The starting design is a nanobody that rests its three CDR loops and part of its framework on the helices and nearby loops of an SRPBCC family protein from an unclassified Streptomyces.

Target, possibly one domain of the protein: MPDFEFSTHIDAPIERAWSVVSDIGGWPELTPSIDSVESLDTDSVLVGNRFSIKQPKLRQAVWTVTEIREGHSFTWESKSGGITTRGVHALTEENGGVKLTLSVHQSGVLAGIVGVLAGSTTRRYLSLEGNGIKKHSEQAAS

Starting nanobody: QVQLVESGGGLVQVGGSLRLSCVVSGSKLRIYYMGWYRQAPGKRREMVADIISSRSTFYAGSVKGRFTISRDNAKKTSYLQMNNVKPEDTGVYYCRLLTFKDYWGQGTQVTVSS

Computed backbone of the complex, before any changes:
């Protein structure tokens, strides 16, 4: 169903992983795929809260939280040029840790064209973000 | 150049207190993550405490209730308050700054004597 997806295993308790995932303002420090984050409302992941995000080689975009399952997942959307981009950050418990799943789905009149043109960048940025979240969640040294 | 300088280590008696400091210099990035690790002779470096988000602190089970991590973002400084120290707390304590790069200080020795 999503156009792009990245998953990884995190050797950490779900609540620690959620602390990293849900602190959106800290993401520029954990991944090179995000240059800056500006909270437009509050710093919390709450339905309706907005974040202005700049990524390398992409236009600055405003993301609005549309759904949250506290401690487990949140969904947000960004709309630009007739395209709606929906992102999901989800944690599920598995085998001694958690599975992080990052997914992106694009819809709207121009979604097919943008998906082709930006697909490799989106996939790369998802993996950089997901690996950054993993590294910050895990407590083993080195 | 990012540099981490630990201070405050030394000798402390069992049951005593010690406060470690770690100052970050050379970084213009917002300080998000700061952690303290320790290494006893012959053992792996282990996590003691860290701050991952604005209010999220985590502690190793062996120090929970005795140690407190804090930070002062304006001074780019992390603190580890060590109370009721035990012989097993002896080791070299390292400050860690984790961005998308991993930075470590040189370490400061803490020795708990009876």
């Amino acid at each position: 169903m999503p156009d792009f997806e990245f998953s990884t295993h995190i050797d950490a308790p779900i609540e620690r992983a959620w602390s990293v995932v849900s602190d959106i303002g800290g993401w520029p420090e954990l991944t090179p795929s995000i240059d800056s984050v500006e909270s437009l409302d509050t710093d919390s992941v709450l339905v309706g809260n907005r974040f202005s995000i700049k990524q390398p080689k992409l236009r600055q975009a405003v993301w609005t939280v549309t759904e949250i399952r506290e401690g487990h997942s949140f969904t947000w959307e960004s709309k630009s040029g007739g395209i709606t981009t929906r992102g999901v950050h989800a944690l599920t418990e598995e085998n001694g840790g958690v599975k992080l799943t990052l997914s992106v789905h694009q819809s709207g009149v121009l979604a097919g064209i943008v998906g082709v043109l930006a697909g490799s960048t989106t996939r790369r940025y998802l993996s950089l973000e997901g690996n950054g979240i993993k590294k910050h969640s895990e407590q083993a040294a080195s | 150049q990012v540099q981490l300088v630990e201070s405050g280590g030394g000798l402390v008696q069992v049951g005593g207190s010690l406060r470690l400091s770690c100052v970050v210099s050379g970084s213009k990035l917002r300080i998000y993550y700061m952690g303290w690790y320790r290494q006893a002779p012959g053992k792996r470096r282990e996590m003691v405490a860290d701050i991952i988000s604005s209010r999220s602190t985590f502690y190793a089970g062996s120090v929970k209730g005795r140690f407190t991590i804090s930070r002062d973002n304006a001074k780019k400084t992390s603190y580890l308050q060590m109370n009721n120290v035990k012989p097993e707390d002896t080791g070299v304590y390292y400050c860690r700054l984790l961005t998308f790069k991993d930075y470590w200080g040189q370490g400061t020795q803490v020795t708990v004597s009876s």

Numbering runs sequentially along each chain, without an antibody scheme. All structures and outcomes here are computed, and none has been tested experimentally.

In CDR1, Tyr32 lies against target Asp23, Gly26 and Glu29. In CDR2, Asp50 forms a salt bridge with target Arg16, which binder Ile52 and Phe58 also touch. In CDR3, Leu98 meets target Lys135 and His136, while binder Phe100 rests on target Thr31 and Pro32. Each variant is built on and compared with the reference, the best design so far.

## Variant 1

How does D50E with F100L and D102S stack up against the reference?

Result: Behind it in predicted binding. Binder Glu50 keeps the salt bridge to target Arg16, Leu100 keeps its backbone hydrogen bond to target Glu29, and Ser102 loses only a faint contact with target Lys135. The contacts do not explain the decline.

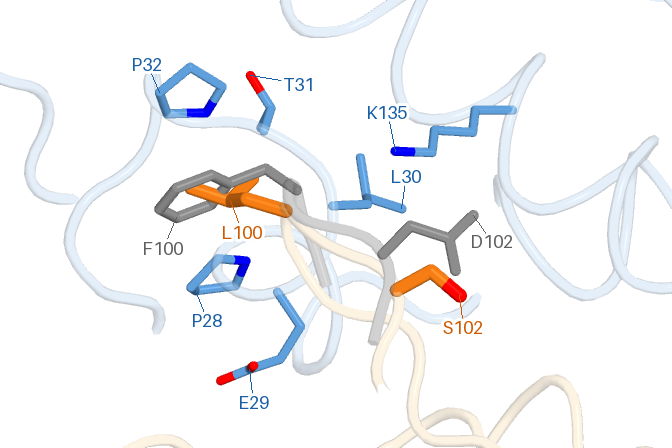
F100L and D102S near target Glu29, Thr31, Pro32 and Lys135, with old side chains gray, new ones orange and target residues blue. The close-ups each come from a single predicted structure, whose polar contacts are dashed; only those that persist from model to model count as bonds in the text.

## Variant 2

How do Y32I, S56H and F58W affect this binder?

Result: It probably underperforms the reference in the model. The pose shifts, and binder Ile32 loses the tyrosine's contacts with target Asp23 and Glu29. His56 trades a hydrogen bond to target Ser19 for contact with Glu15 and Arg16, while binder Trp58 leaves Arg16 for Ala140. The larger CDR2 side chains may fit the original pose poorly.

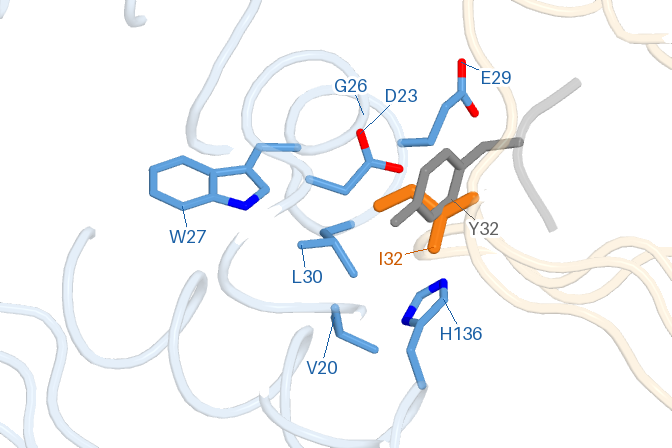
Y32I near target Asp23, Gly26, Glu29 and Leu30.

## Variant 3

Does I52L with K101D make a better, worse or equivalent binder?

Result: A far better binder, by prediction. Binder Leu52 only grazes target Arg16, Ser19 and Val20, while Asp50 gains a hydrogen bond to target Gln139. Binder Asp101 sits loosely by target Lys135, so replacing a positive charge with a negative one may help, though neither mutation is tested alone. Both carry forward.

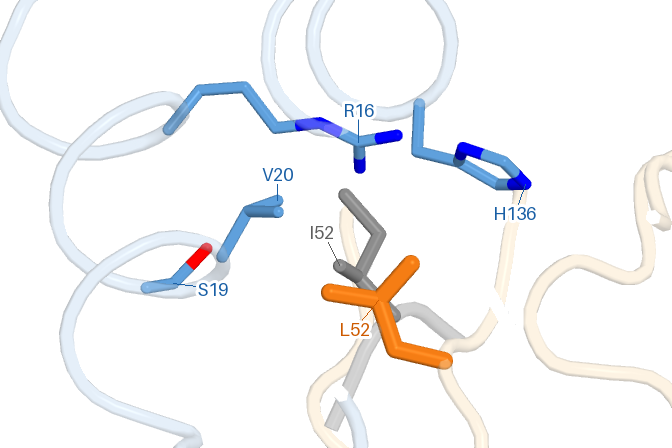
I52L near target Arg16, Ser19, Val20 and His136.

## Variant 4

Could Y33T, S54N and D101I give a tighter hold?

Result: No, the predicted hold is much looser. The model cannot place this variant reliably. Previously, binder Tyr33 lightly touched target Arg16 and His136, Ser54 was near target Asp23, and Asp101 was near target Lys135. Losing the ring or the charge could matter more than such faint contacts suggest.

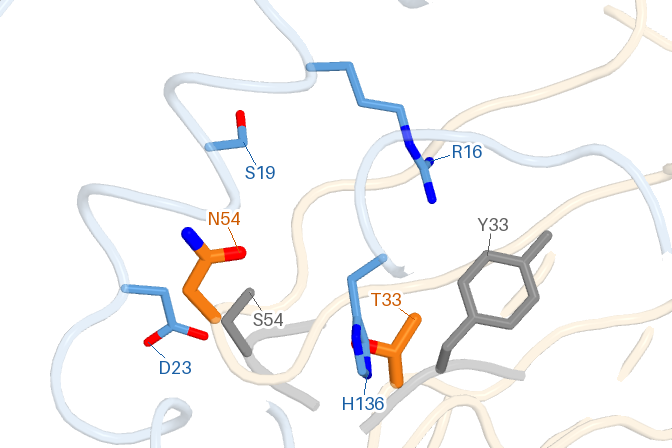
S54N and Y33T near target Arg16, Asp23 and His136.

## Variant 5

What verdict would you give Y33M with R96I?

Result: Unfavourable; predicted binding drops sharply. Again no dependable pose emerges. Besides removing the Tyr33 ring, the variant replaces binder Arg96, which brushed target Glu138, Gln139 and Ala140. Isoleucine can offer that polar stretch neither charge nor side-chain hydrogen bonds.

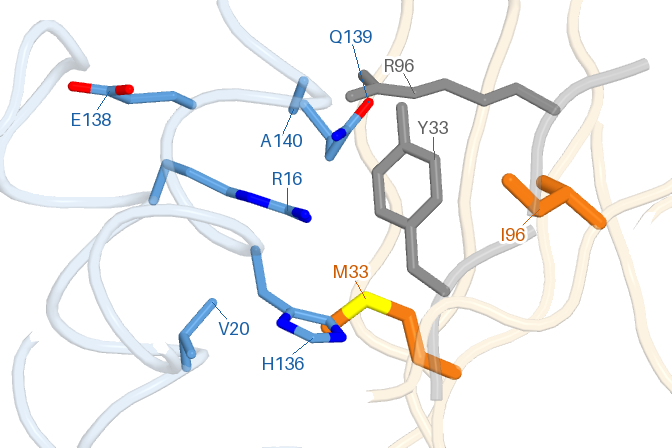
Y33M and R96I near target Arg16, His136, Glu138 and Gln139.

## Variant 6

Where do Y33V, L52T and F100W leave the binder relative to the reference?

Result: Far behind in predicted binding. Its placement is uncertain. Binder positions 33 and 52 shrink beside target Arg16, while a bulkier ring replaces Phe100, which lay on target Leu30, Thr31 and Pro32. Gaps, crowding or both could be responsible.

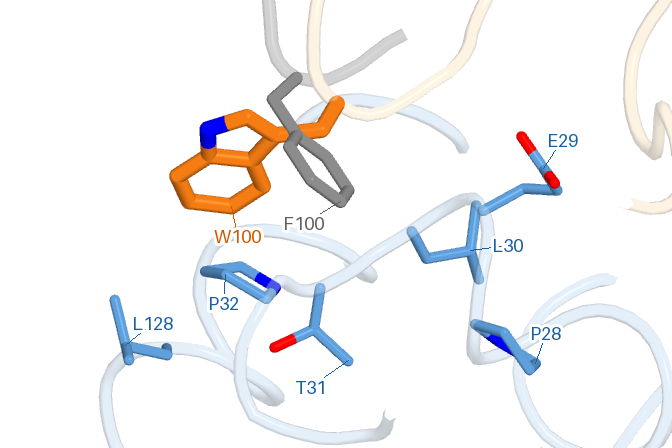
F100W near target Leu30, Thr31 and Pro32.

## Variant 7

How does the binder fare with R30H, Y33R and L98Y?

Result: It probably falls far short of the reference, with no reliable modelled pose. The mutations remove binder Arg30, the salt-bridge partner of target Glu29, and enlarge Leu98, which rested on target Lys135 and His136. Binder Arg33 may also be repelled by target Arg16.

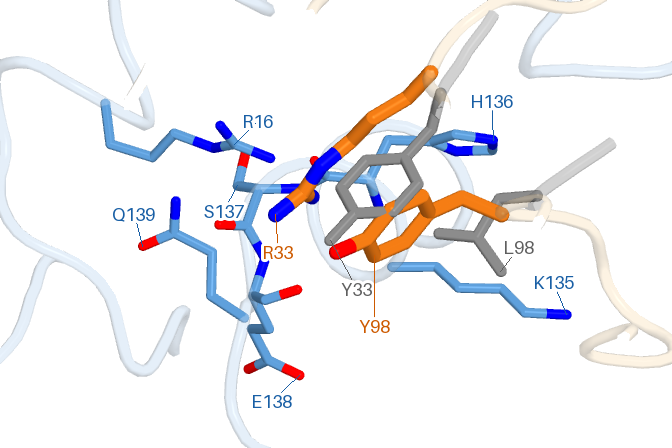
Y33R and L98Y, laid onto the earlier design's pose, near target Arg16, Lys135 and His136.

## Variant 8

Is the F100L, D102N variant a better, worse or equivalent binder?

Result: A far worse binder, by prediction. Binder Leu100 bonds to the backbone of target Glu29 but lacks phenylalanine's contact with target Pro32. Asn102 drifts from target Lys135 toward Ser142, and binder Tyr32 loses its hydrogen bond to target Asp23. As in variant 1, leucine arrives while Asp102 loses its charge, so the effects cannot be separated.

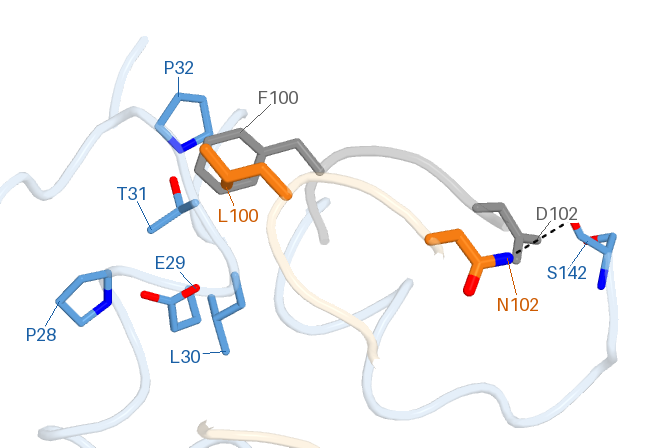
F100L and D102N near target Glu29, Thr31, Pro32 and Ser142.

## Variant 9

Could L52Y and F100M tighten the hold on the target?

Result: Yes, a tighter hold is predicted. Where leucine made glancing contact, binder Tyr52 hydrogen-bonds to target Arg16 and His136 and lies against Val20. Its ring and hydroxyl seem suited to this partly polar surface. Flexible Met100 follows the target from Glu29 to Pro32, with a backbone hydrogen bond to Glu29. Either mutation may contribute, and both carry forward.

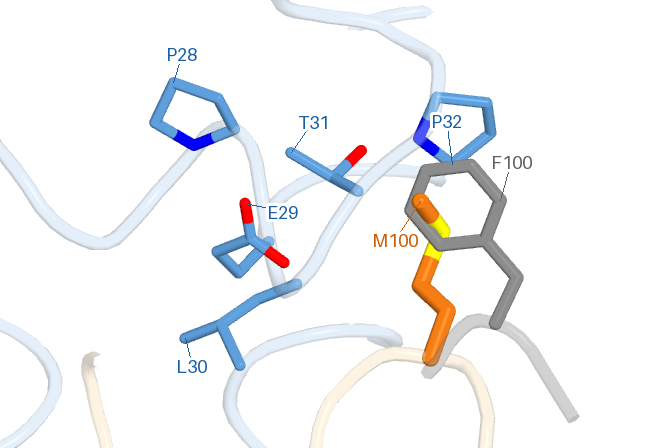
F100M near target Glu29, Leu30, Thr31 and Pro32.

## Variant 10

What is your verdict on S54N with M100L?

Result: Unfavourable; computed binding goes down. Binder Asn54 merely skims target Ser22 and Asp23. Leu100 retains the backbone bond to target Glu29 but no longer nestles against that residue, perhaps because a branched side chain adapts less readily than methionine.

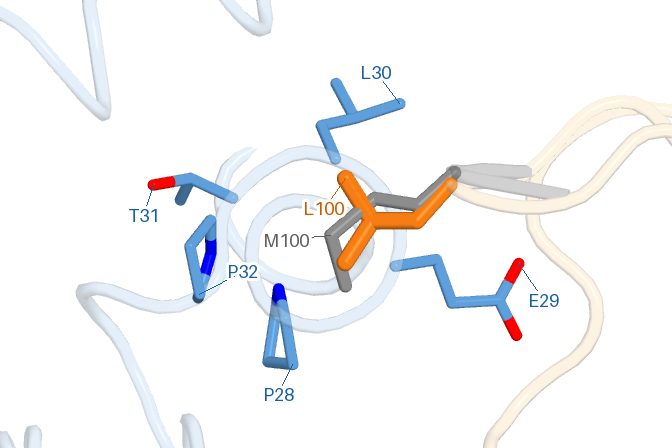
M100L near target Glu29, Leu30, Thr31 and Pro32.

## Variant 11

How do D50Q, Y52I and F58Y stack up against the reference?

Result: Far behind it in predicted binding. The pose shifts, and neutral binder Gln50 exchanges the salt bridge with target Arg16 for a hydrogen bond to the backbone of target Ala140. Ile52 cannot make tyrosine's side-chain hydrogen bonds, and Tyr58 keeps target Arg16 but loses Glu15 and Ser19. Weaker anchoring around Arg16 is a plausible cause.

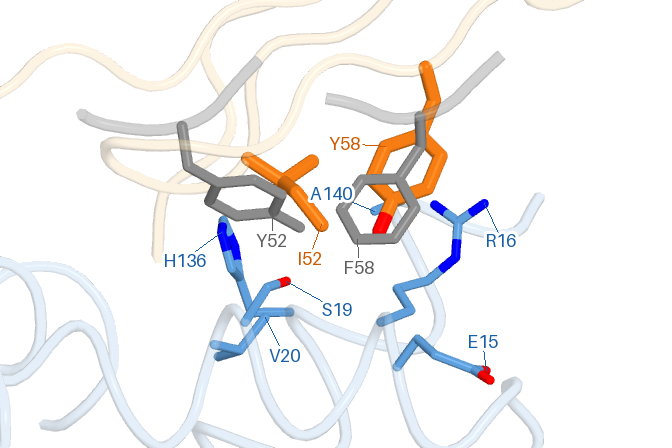
Y52I and F58Y near target Glu15, Arg16, Ser19 and His136.

## Variant 12

What effect do Y32M, Y33Q and Y52S have?

Result: The variant probably underperforms the reference by a wide margin, and the model finds no trustworthy pose. The replaced binder tyrosines all touched target His136, with Tyr32 also covering target Gly26 and Leu30. Removing them together likely strips away much of the fitted surface.

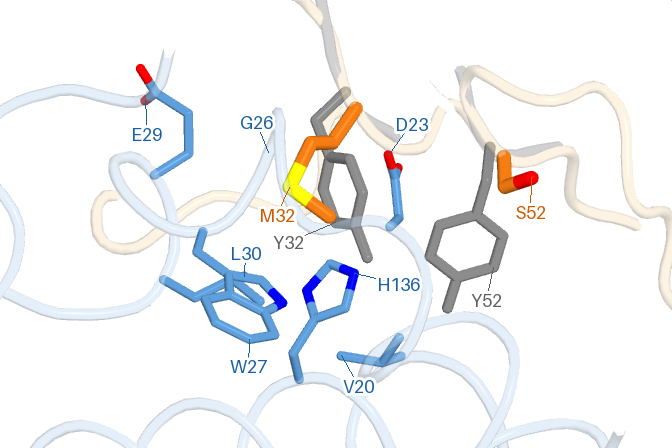
Y32M and Y52S near target Val20, Gly26, Leu30 and His136.

## Variant 13

Do S54N, T57A and T99S make a better, worse or equivalent binder?

Result: A better binder, by prediction. Binder Asn54 stays marginally in touch with target Asp23, Ala57 makes no lasting contact, and Ser99 meets target Glu29 as threonine did. Binder Arg30 even loses a salt bridge to Asp23, so the contacts leave the gain unexplained. All three mutations carry forward.

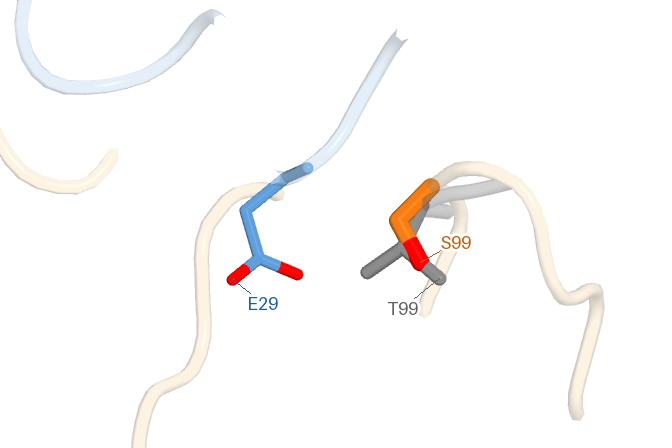
T99S near target Glu29.

## Variant 14

Could Y52S with L98F grip the target more tightly?

Result: No, a much looser hold is predicted. No pose is convincing. Binder Ser52 is probably too short to reach target Arg16 and His136 as tyrosine did, and Phe98 may crowd the spot where leucine fitted against target His136, Gln139 and Ala140.

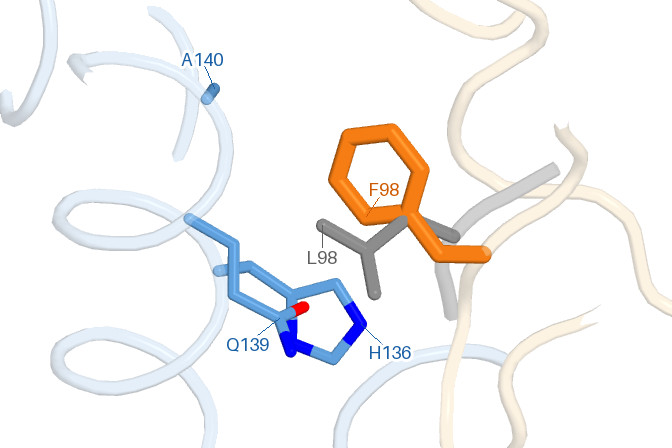
L98F near target His136, Gln139 and Ala140.

## Variant 15

How would you judge Y32D, Y33L and L98M?

Result: Unfavourable; predicted binding falls steeply. The pose is unresolved. Binder Asp32 puts a negative charge where a ring lay against target Glu29 and Leu30, which may cause repulsion. The other mutations replace binder residues that covered target His136 and Ala140.

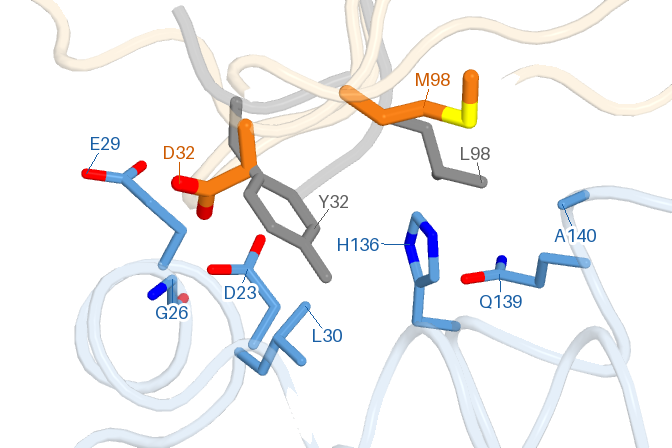
Y32D and L98M, laid onto the earlier design's pose, near target Glu29, Leu30, His136 and Ala140.

## What the predictions favor

Variant 13 is the best overall, with a confidently modelled interface and far better predicted binding than the start. It carries I52Y, S54N, T57A, T99S, F100M and K101D.

Final nanobody: QVQLVESGGGLVQVGGSLRLSCVVSGSKLRIYYMGWYRQAPGKRREMVADIYSNRSAFYAGSVKGRFTISRDNAKKTSYLQMNNVKPEDTGVYYCRLLSMDDYWGQGTQVTVSS

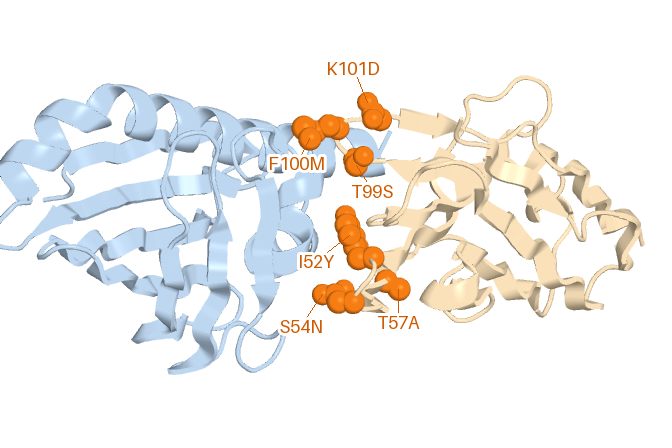
The final complex, with the target pale blue, the binder pale orange and side chains that differ from the start as orange spheres.

Around target Arg16, the predictions favor an acidic binder Asp50, a hydrogen-bonding Tyr52 and a Phe58 ring lying alongside. Around target His136, they favor binder Tyr32 and Tyr33 with the compact, nonpolar Leu98. Along target Glu29 to Pro32, they favor a flexible binder Met100, with Lys28 supplying a salt bridge to Glu29. Binder Arg96 and Tyr37 hydrogen-bond to the backbone of target Gln139 and Ala140, respectively, and acidic residues at binder positions 101 and 102 appear worth keeping.

Above all, the predictions discourage replacing binder Tyr33, since every such variant loses a reliable pose. They also weigh against replacing Tyr32, shrinking Tyr52, neutralizing Asp50, and placing an aromatic ring at binder position 98 or leucine at 100. Each of these mutations comes with others, so the warnings are inferences from combinations.